Client: The target is a response regulatory domain-containing protein from Roseiflexaceae.

Its sequence is: MAQILIVEDAPDNRTIAELILLDAGHTVMSVGDGASALSVAASLQPDVILMDLSLPRLDGWEATRRLKENPATCGIPVIAFTAHALPNDLDRARAAGCDAVIAKPFEIDNFLRQIDRAIVQPLERSRGNERA

The starting minibinder is: SPEEKVERELFEAGKEYAEEKGFEVSDEEIREKVRRAMEFLSSSPKKLIKWGKKYLKKFVEEKLEREAAQ

Backbone model:
Amino acid sequence: MAQILIVEDAPDNRTIAELILLDAGHTVMSVGDGASALSVAASLQPDVILMDLSLPRLDGWEATRRLKENPATCGIPVIAFTAHALPNDLDRARAAGCDAVIAKPFEIDNFLRQIDRAIVQPLERSRGNERA
Amino acid sequence: SPEEKVERELFEAGKEYAEEKGFEVSDEEIREKVRRAMEFLSSSPKKLIKWGKKYLKKFVEEKLEREAAQ
Repeated sequence: MAQILIVEDAPDNRTIAELILLDAGHTVMSVGDGASALSVAASLQPDVILMDLSLPRLDGWEATRRLKENPATCGIPVIAFTAHALPNDLDRARAAGCDAVIAKPFEIDNFLRQIDRAIVQPLERSRGNERA
Repeated sequence: SPEEKVERELFEAGKEYAEEKGFEVSDEEIREKVRRAMEFLSSSPKKLIKWGKKYLKKFVEEKLEREAAQ
């Protein structure tokens, strides 16, 4: 169970992703552009950011880079989603700082697994570091 | 084909839901929404139908609310 920020400018895509994530027991906030993503990530401190790589005013590559440059948000995992998940796109996503990439159309079970992996890593470290 | 069966089932569900709400939505608009859902999701036909129906119901509800507010 996690707080998830979706950055996607297509309302239909936001609705579908929200329905799936809410059914899985997560809480969701959605924004439609990269500028909103930067400000909301800083204030909300989501557990995971789902970033569309082709936003209209600030591309998802640049938004990701800015998130990773900002000390307030650089620790938040970013999962990119894109229509072009070729090997070159994976390298570019890694260079921009994305922690994972998911191809569109989403395979629903893989989508949920990738989110769970991003969430579990911080939670496990937190438990292991929890000290009296 | 399995894809054609999913498209038909989703289209018919969208039309039925709109009629149940007493709200008219054109065939073209429903087909466009079905296409968008299938372009966004990949899964077994069963899961596509499940999530596609939920999405179409929400689309119809939001369109009705939007037009009622105007």

Consultant: Every structure and outcome here comes from a computational prediction, and none is confirmed by experiment.

Client: True or false: the binder variant R36->Y is predicted to bind less tightly than the starting design.

Consultant: False; predicted binding is roughly equal. In the binder's second helix, R36 forms a salt bridge with target D12. Tyrosine instead rests against target D12 and N13 and hydrogen-bonds to N13. Meanwhile, binder L41 loses touch with target I20, and binder S42 loses its backbone hydrogen bond to target I108. Gains and losses seem to cancel, and the starting design remains the incumbent.

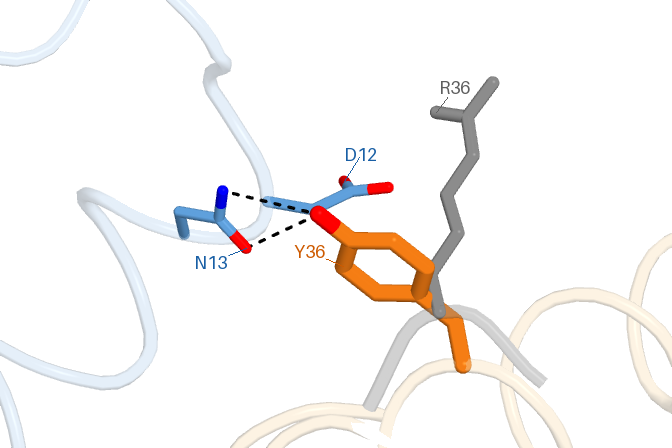
R36->Y beside target D12 and N13, with the old side chain in gray, the new one in orange and target residues in blue. These views use one predicted model apiece and draw its polar contacts as dashes; a bond that most other predictions lack is treated as absent in the text.

Client: Is binding preserved, improved or reduced following S43->D in the binder's loop?

Consultant: Preserved, in the prediction. Aspartate keeps serine's contact with target I108, reaches E107 and hydrogen-bonds to the I108 backbone. Binder S42 gains hydrogen bonds to the backbone of target F106 and E107 but loses its bond to I108, and binder L41 parts from target I20. The rearrangement brings no clear advantage, so the swap is not kept.

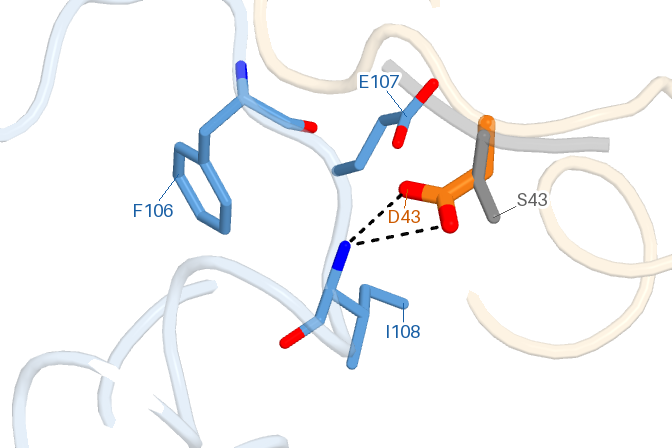
S43->D with target F106, E107 and I108.

Client: Describe the predicted binding consequence of S43->P.

Consultant: Decline. Serine lies against target I108, but this variant cannot be placed reliably on the target, so there are no new contacts to compare. Proline restricts the backbone and lacks an amide hydrogen, which may disturb the loop's shape. S43 stays.

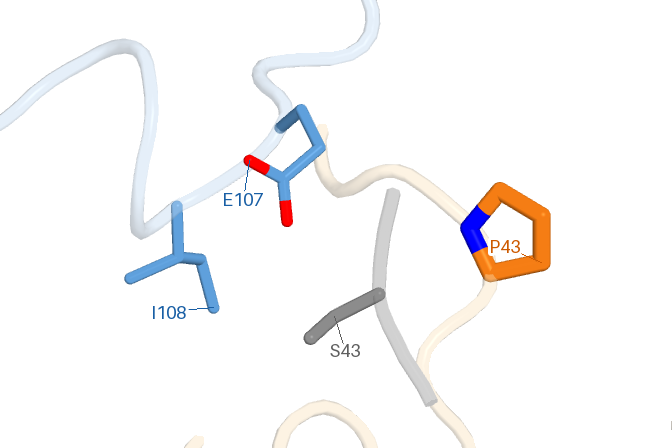
S43->P laid onto the earlier design's pose, near target E107 and I108.

Client: Is Y55->F, in the third helix, likely to make the binder stickier toward the target?

Consultant: Yes, it is predicted to be stickier. Phenylalanine keeps the ring's contacts with target D12, T15 and I16 while giving up tyrosine's hydrogen bond to D12. Binder F40 also gains contact with target F81. Perhaps the hydroxyl costs more to pull out of water than its hydrogen bond repays. This variant becomes the incumbent.

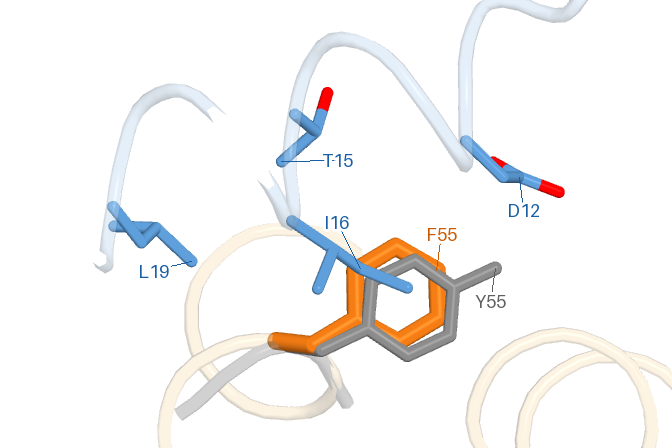
Y55->F among target D12, T15, I16 and L19.

Client: True or false: adding A37->L makes the binder hold less tightly than the incumbent does.

Consultant: False; it is expected to hold more tightly. Alanine in the second helix hardly reaches target I16, whereas the longer leucine settles against it. Covering more of that hydrophobic side chain probably explains the gain. L37 is carried forward with F55.

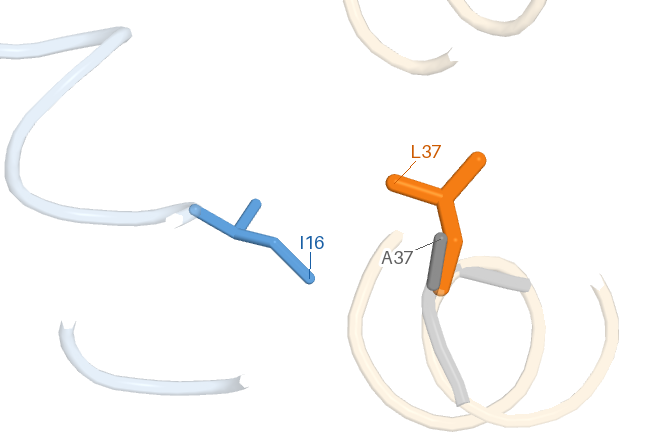
A37->L next to target I16.

Client: Does R36->N leave binding preserved, improved or reduced?

Consultant: Improved, as modelled. Arginine touches target D12 and forms a salt bridge with it; asparagine keeps the contact and offers a hydrogen bond instead. A shorter side chain may lose less freedom on binding, and binder K33 already supplies a positive charge for D12. N36 joins L37 and F55 in the incumbent.

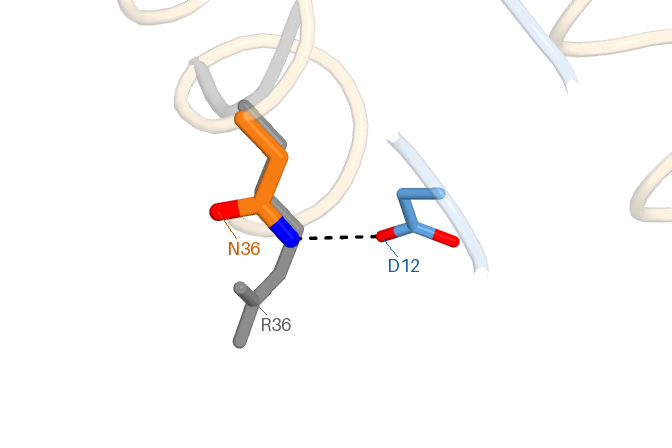
R36->N next to target D12.

Client: What is the predicted consequence of K33->A for binding?

Consultant: Decline. K33, in the binder's second helix, lies along target D12 and forms a salt bridge with it. Alanine is uncharged and only grazes D12, so the missing charge pair is the likely cause. The incumbent keeps its lysine.

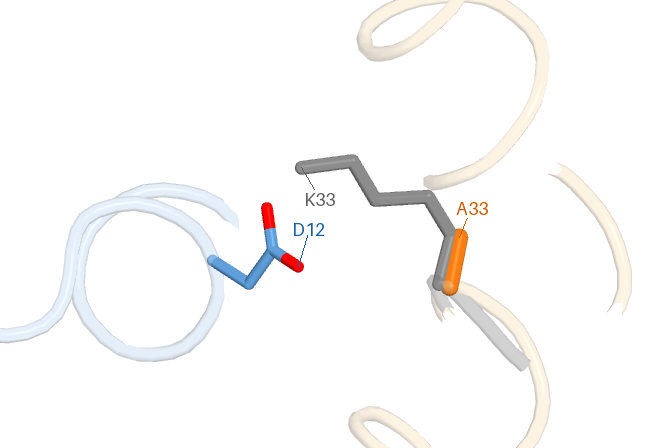
K33->A with target D12.

Client: Is E39->N likely to make the binder stickier?

Consultant: No, predicted binding is unchanged. This second-helix glutamate only brushes target K104 and P105, and asparagine does the same. The negative charge apparently contributes little, despite the nearby lysine. The incumbent stands.

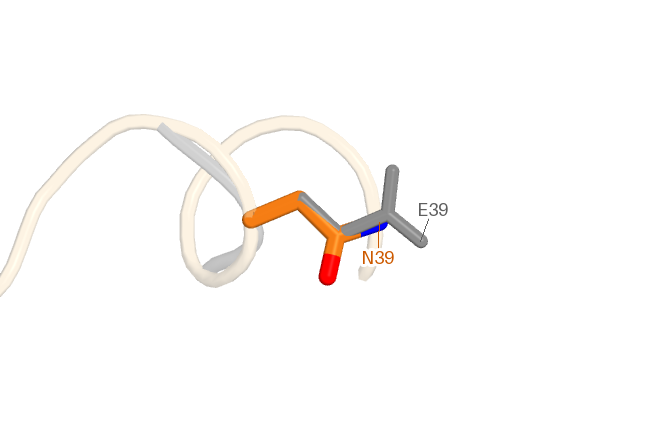
E39->N, with no target residue close enough to be drawn.

Client: True or false: the S42->D variant binds less tightly than the incumbent.

Consultant: False; computed binding is about equal. Both residues sit against target P105 and make a backbone-to-backbone hydrogen bond with target F106. That bond needs no particular side-chain group, which may be why this loop position accepts the swap. S42 is retained.

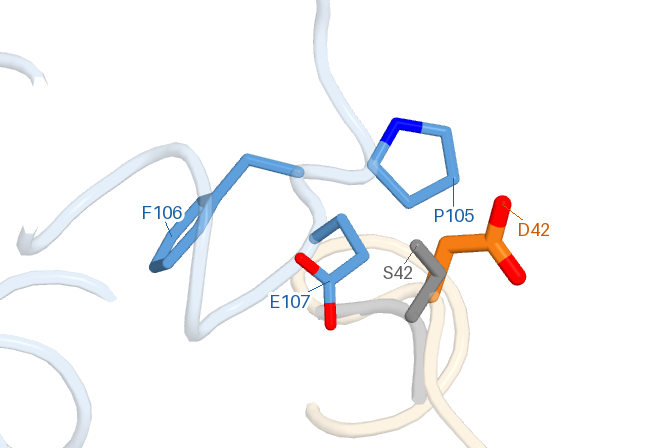
S42->D alongside target P105, F106 and E107.

Client: Following E39->L, is binding preserved, improved or reduced?

Consultant: It is predicted to be preserved. Like glutamate, leucine makes only glancing contact with target K104 and P105. A hydrophobic side chain generally helps when it has a surface to cover, and this one seems too far from any. E39 stays.

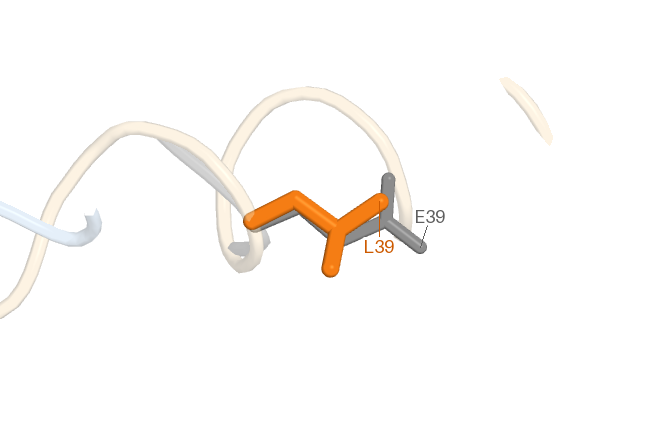
E39->L, with no target residue within drawing distance.

Client: Give me a verdict on the predicted effect of K33->I on binding.

Consultant: Decline, and a large one. Isoleucine scarcely reaches target D12 and cannot replace lysine's salt bridge. Binder N36 also loses both its hydrogen bond and its contact with D12, so the damage appears to spread along the helix. The swap is dropped.

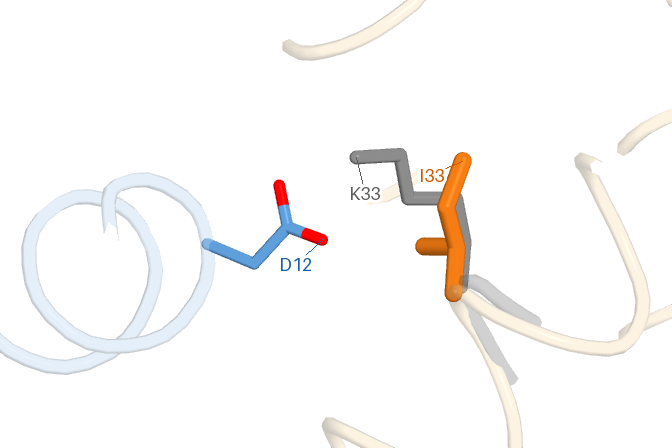
K33->I near target D12.

Client: Would F40->I, in the second helix, make the binder stickier?

Consultant: No, binding is expected to stay about the same. Phenylalanine nestles among target N13, I16, A17, F81, K104 and F106. Isoleucine loses A17 and K104 but keeps the rest, along with the backbone hydrogen bond to F106. Binder L41 also loses contact with target I20. A branched hydrophobic side chain seems to fill enough of this pocket without a ring, but the incumbent keeps F40.

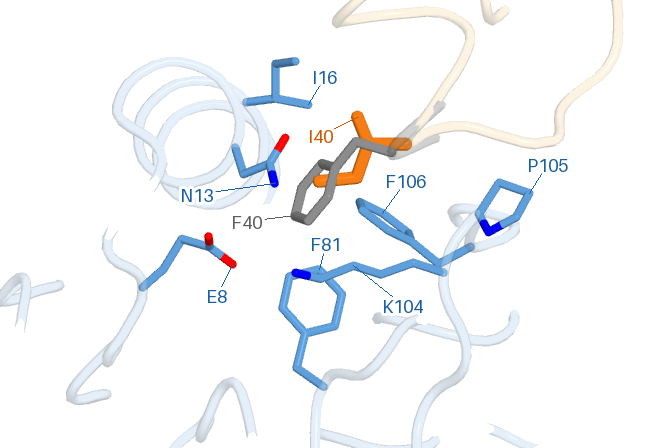
F40->I amid target E8, N13, I16, F81, K104, P105 and F106.

Client: True or false: the F55->Q variant binds less tightly than the incumbent.

Consultant: True, and the predicted loss is large. Phenylalanine covers target D12, T15 and I16. Glutamine rests against only I16, although it adds a hydrogen bond to the D12 backbone. That bond appears to be a poor exchange for the broad nonpolar face of a ring. F55 remains.

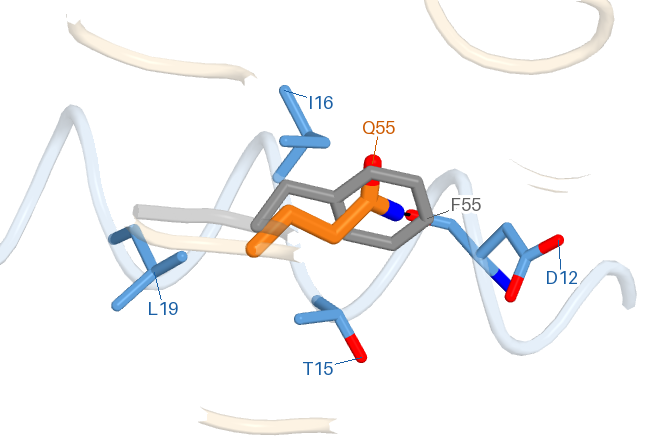
F55->Q with target D12, T15, I16 and L19.

Client: And with F55->D, is binding preserved, improved or reduced?

Consultant: Sharply reduced, by prediction. No dependable bound arrangement emerges, so the new contacts are unknown. Plausibly, removing the ring uncovers target T15 and I16, while the added negative charge repels target D12. The incumbent is unchanged.

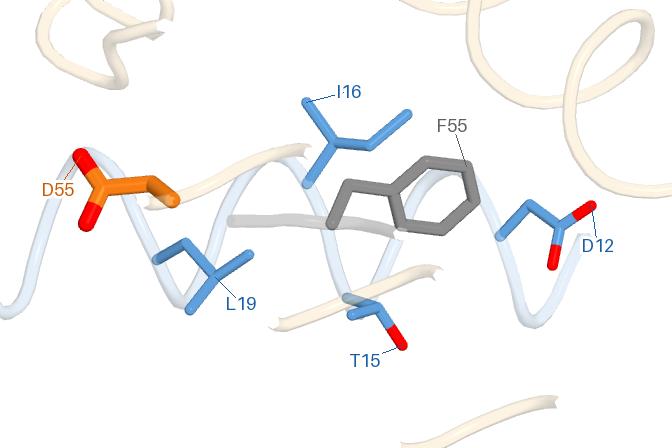
F55->D laid onto the earlier design's pose, beside target D12, T15, I16 and L19.

Client: Sum up the predicted binding consequence of E39->K.

Consultant: None. Lysine, like glutamate, stays at the fringe of target K104 and P105. Even reversing the charge makes no clear difference, which suggests that this side chain lies outside the working interface. The swap is not carried forward.

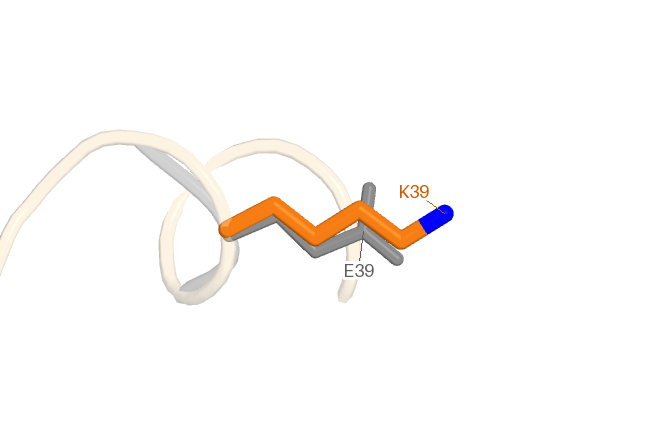
E39->K, with no target residue near enough to show.

Client: Is F55->Y likely to make the incumbent stickier?

Consultant: No, it is modelled as less sticky. Tyrosine keeps the contacts with target D12, T15 and I16 and restores its hydrogen bond to D12, but binder N36 no longer sits snugly against D12. The hydroxyl may be costly to bury or may crowd that spot. This agrees with the earlier swap in the opposite direction, and F55 stays.

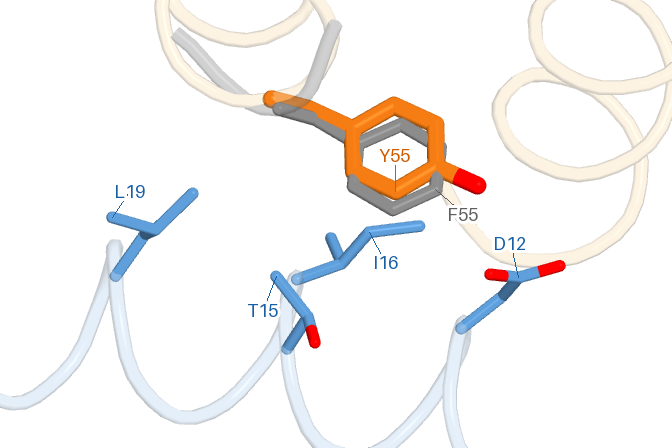
F55->Y beside target D12, T15, I16 and L19.

Client: True or false: the K33->N variant binds less tightly than the incumbent.

Consultant: True; it is predicted to bind far less tightly. Asparagine hardly meets target D12, the salt bridge disappears, and binder N36 loses its close fit against D12. Polarity alone seems no substitute for lysine's reach and charge. K33 is kept.

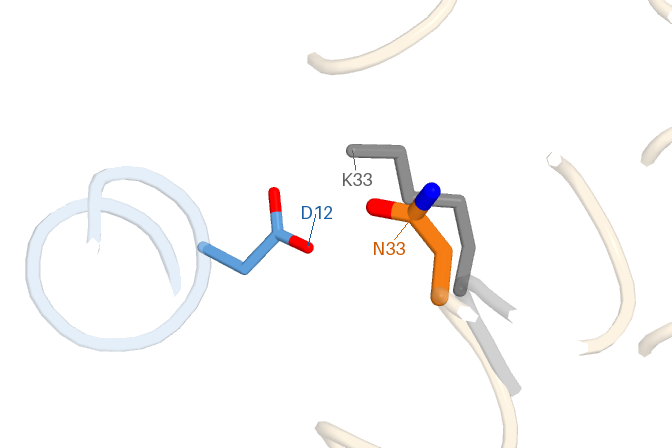
K33->N beside target D12.

Client: Is binding preserved, improved or reduced following S43->Y?

Consultant: Greatly reduced, in the prediction. Serine's contact with target I108 is lost, and tyrosine only skims target E107. Binder F40 also comes away from target F81. The bulky ring may not fit where serine sits, shifting the loop and the neighboring helix. The swap is set aside.

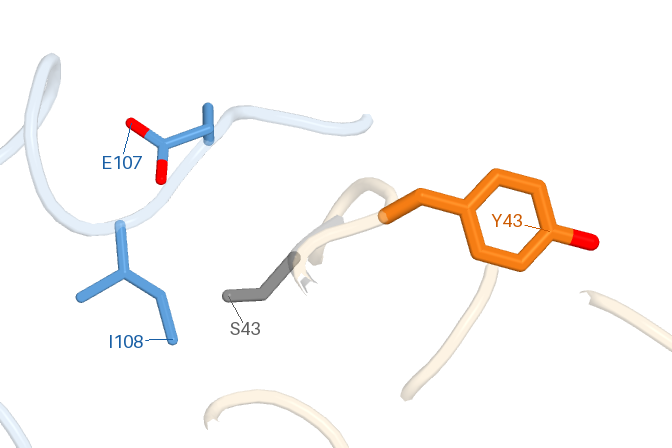
S43->Y near target E107 and I108.

Client: Which design comes out best overall?

Consultant: The incumbent carrying R36->N, A37->L and Y55->F. It is predicted to bind far better than the starting design, and its interface is modelled with confidence.

Its sequence is: SPEEKVERELFEAGKEYAEEKGFEVSDEEIREKVRNLMEFLSSSPKKLIKWGKKFLKKFVEEKLEREAAQ

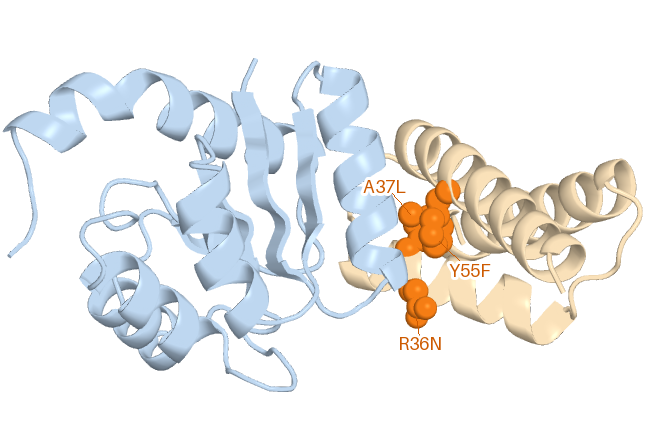
The whole final complex, with the target in pale blue, the binder in pale orange and the changed side chains N36, L37 and F55 as orange spheres.

Client: What does this target want from a binder?

Consultant: The predictions favor nonpolar cover around target I16, with well-placed polar partners for target D12. On the binder, that means leucine over alanine at 37, phenylalanine at 55, and a sizeable hydrophobic residue at 40, where isoleucine does about as well as phenylalanine. Facing D12, they favor the long, positive lysine at 33 together with asparagine at 36.

The binder's loop meets target F106 through the backbone at 42, and both 42 and 43 accept serine or aspartate. In the final model, binder L41 and W51 also cover target I20 and I108, while binder K47 and K54 form salt bridges with target D109 and D23, respectively. No variant changes those positions, so their importance is untested.

The predictions argue against removing the lysine at 33, putting proline or a bulky ring at 43, or placing a polar or acidic group at 55, even one that adds a hydrogen bond. Position 39 is indifferent to every swap tried and seems to offer little to gain.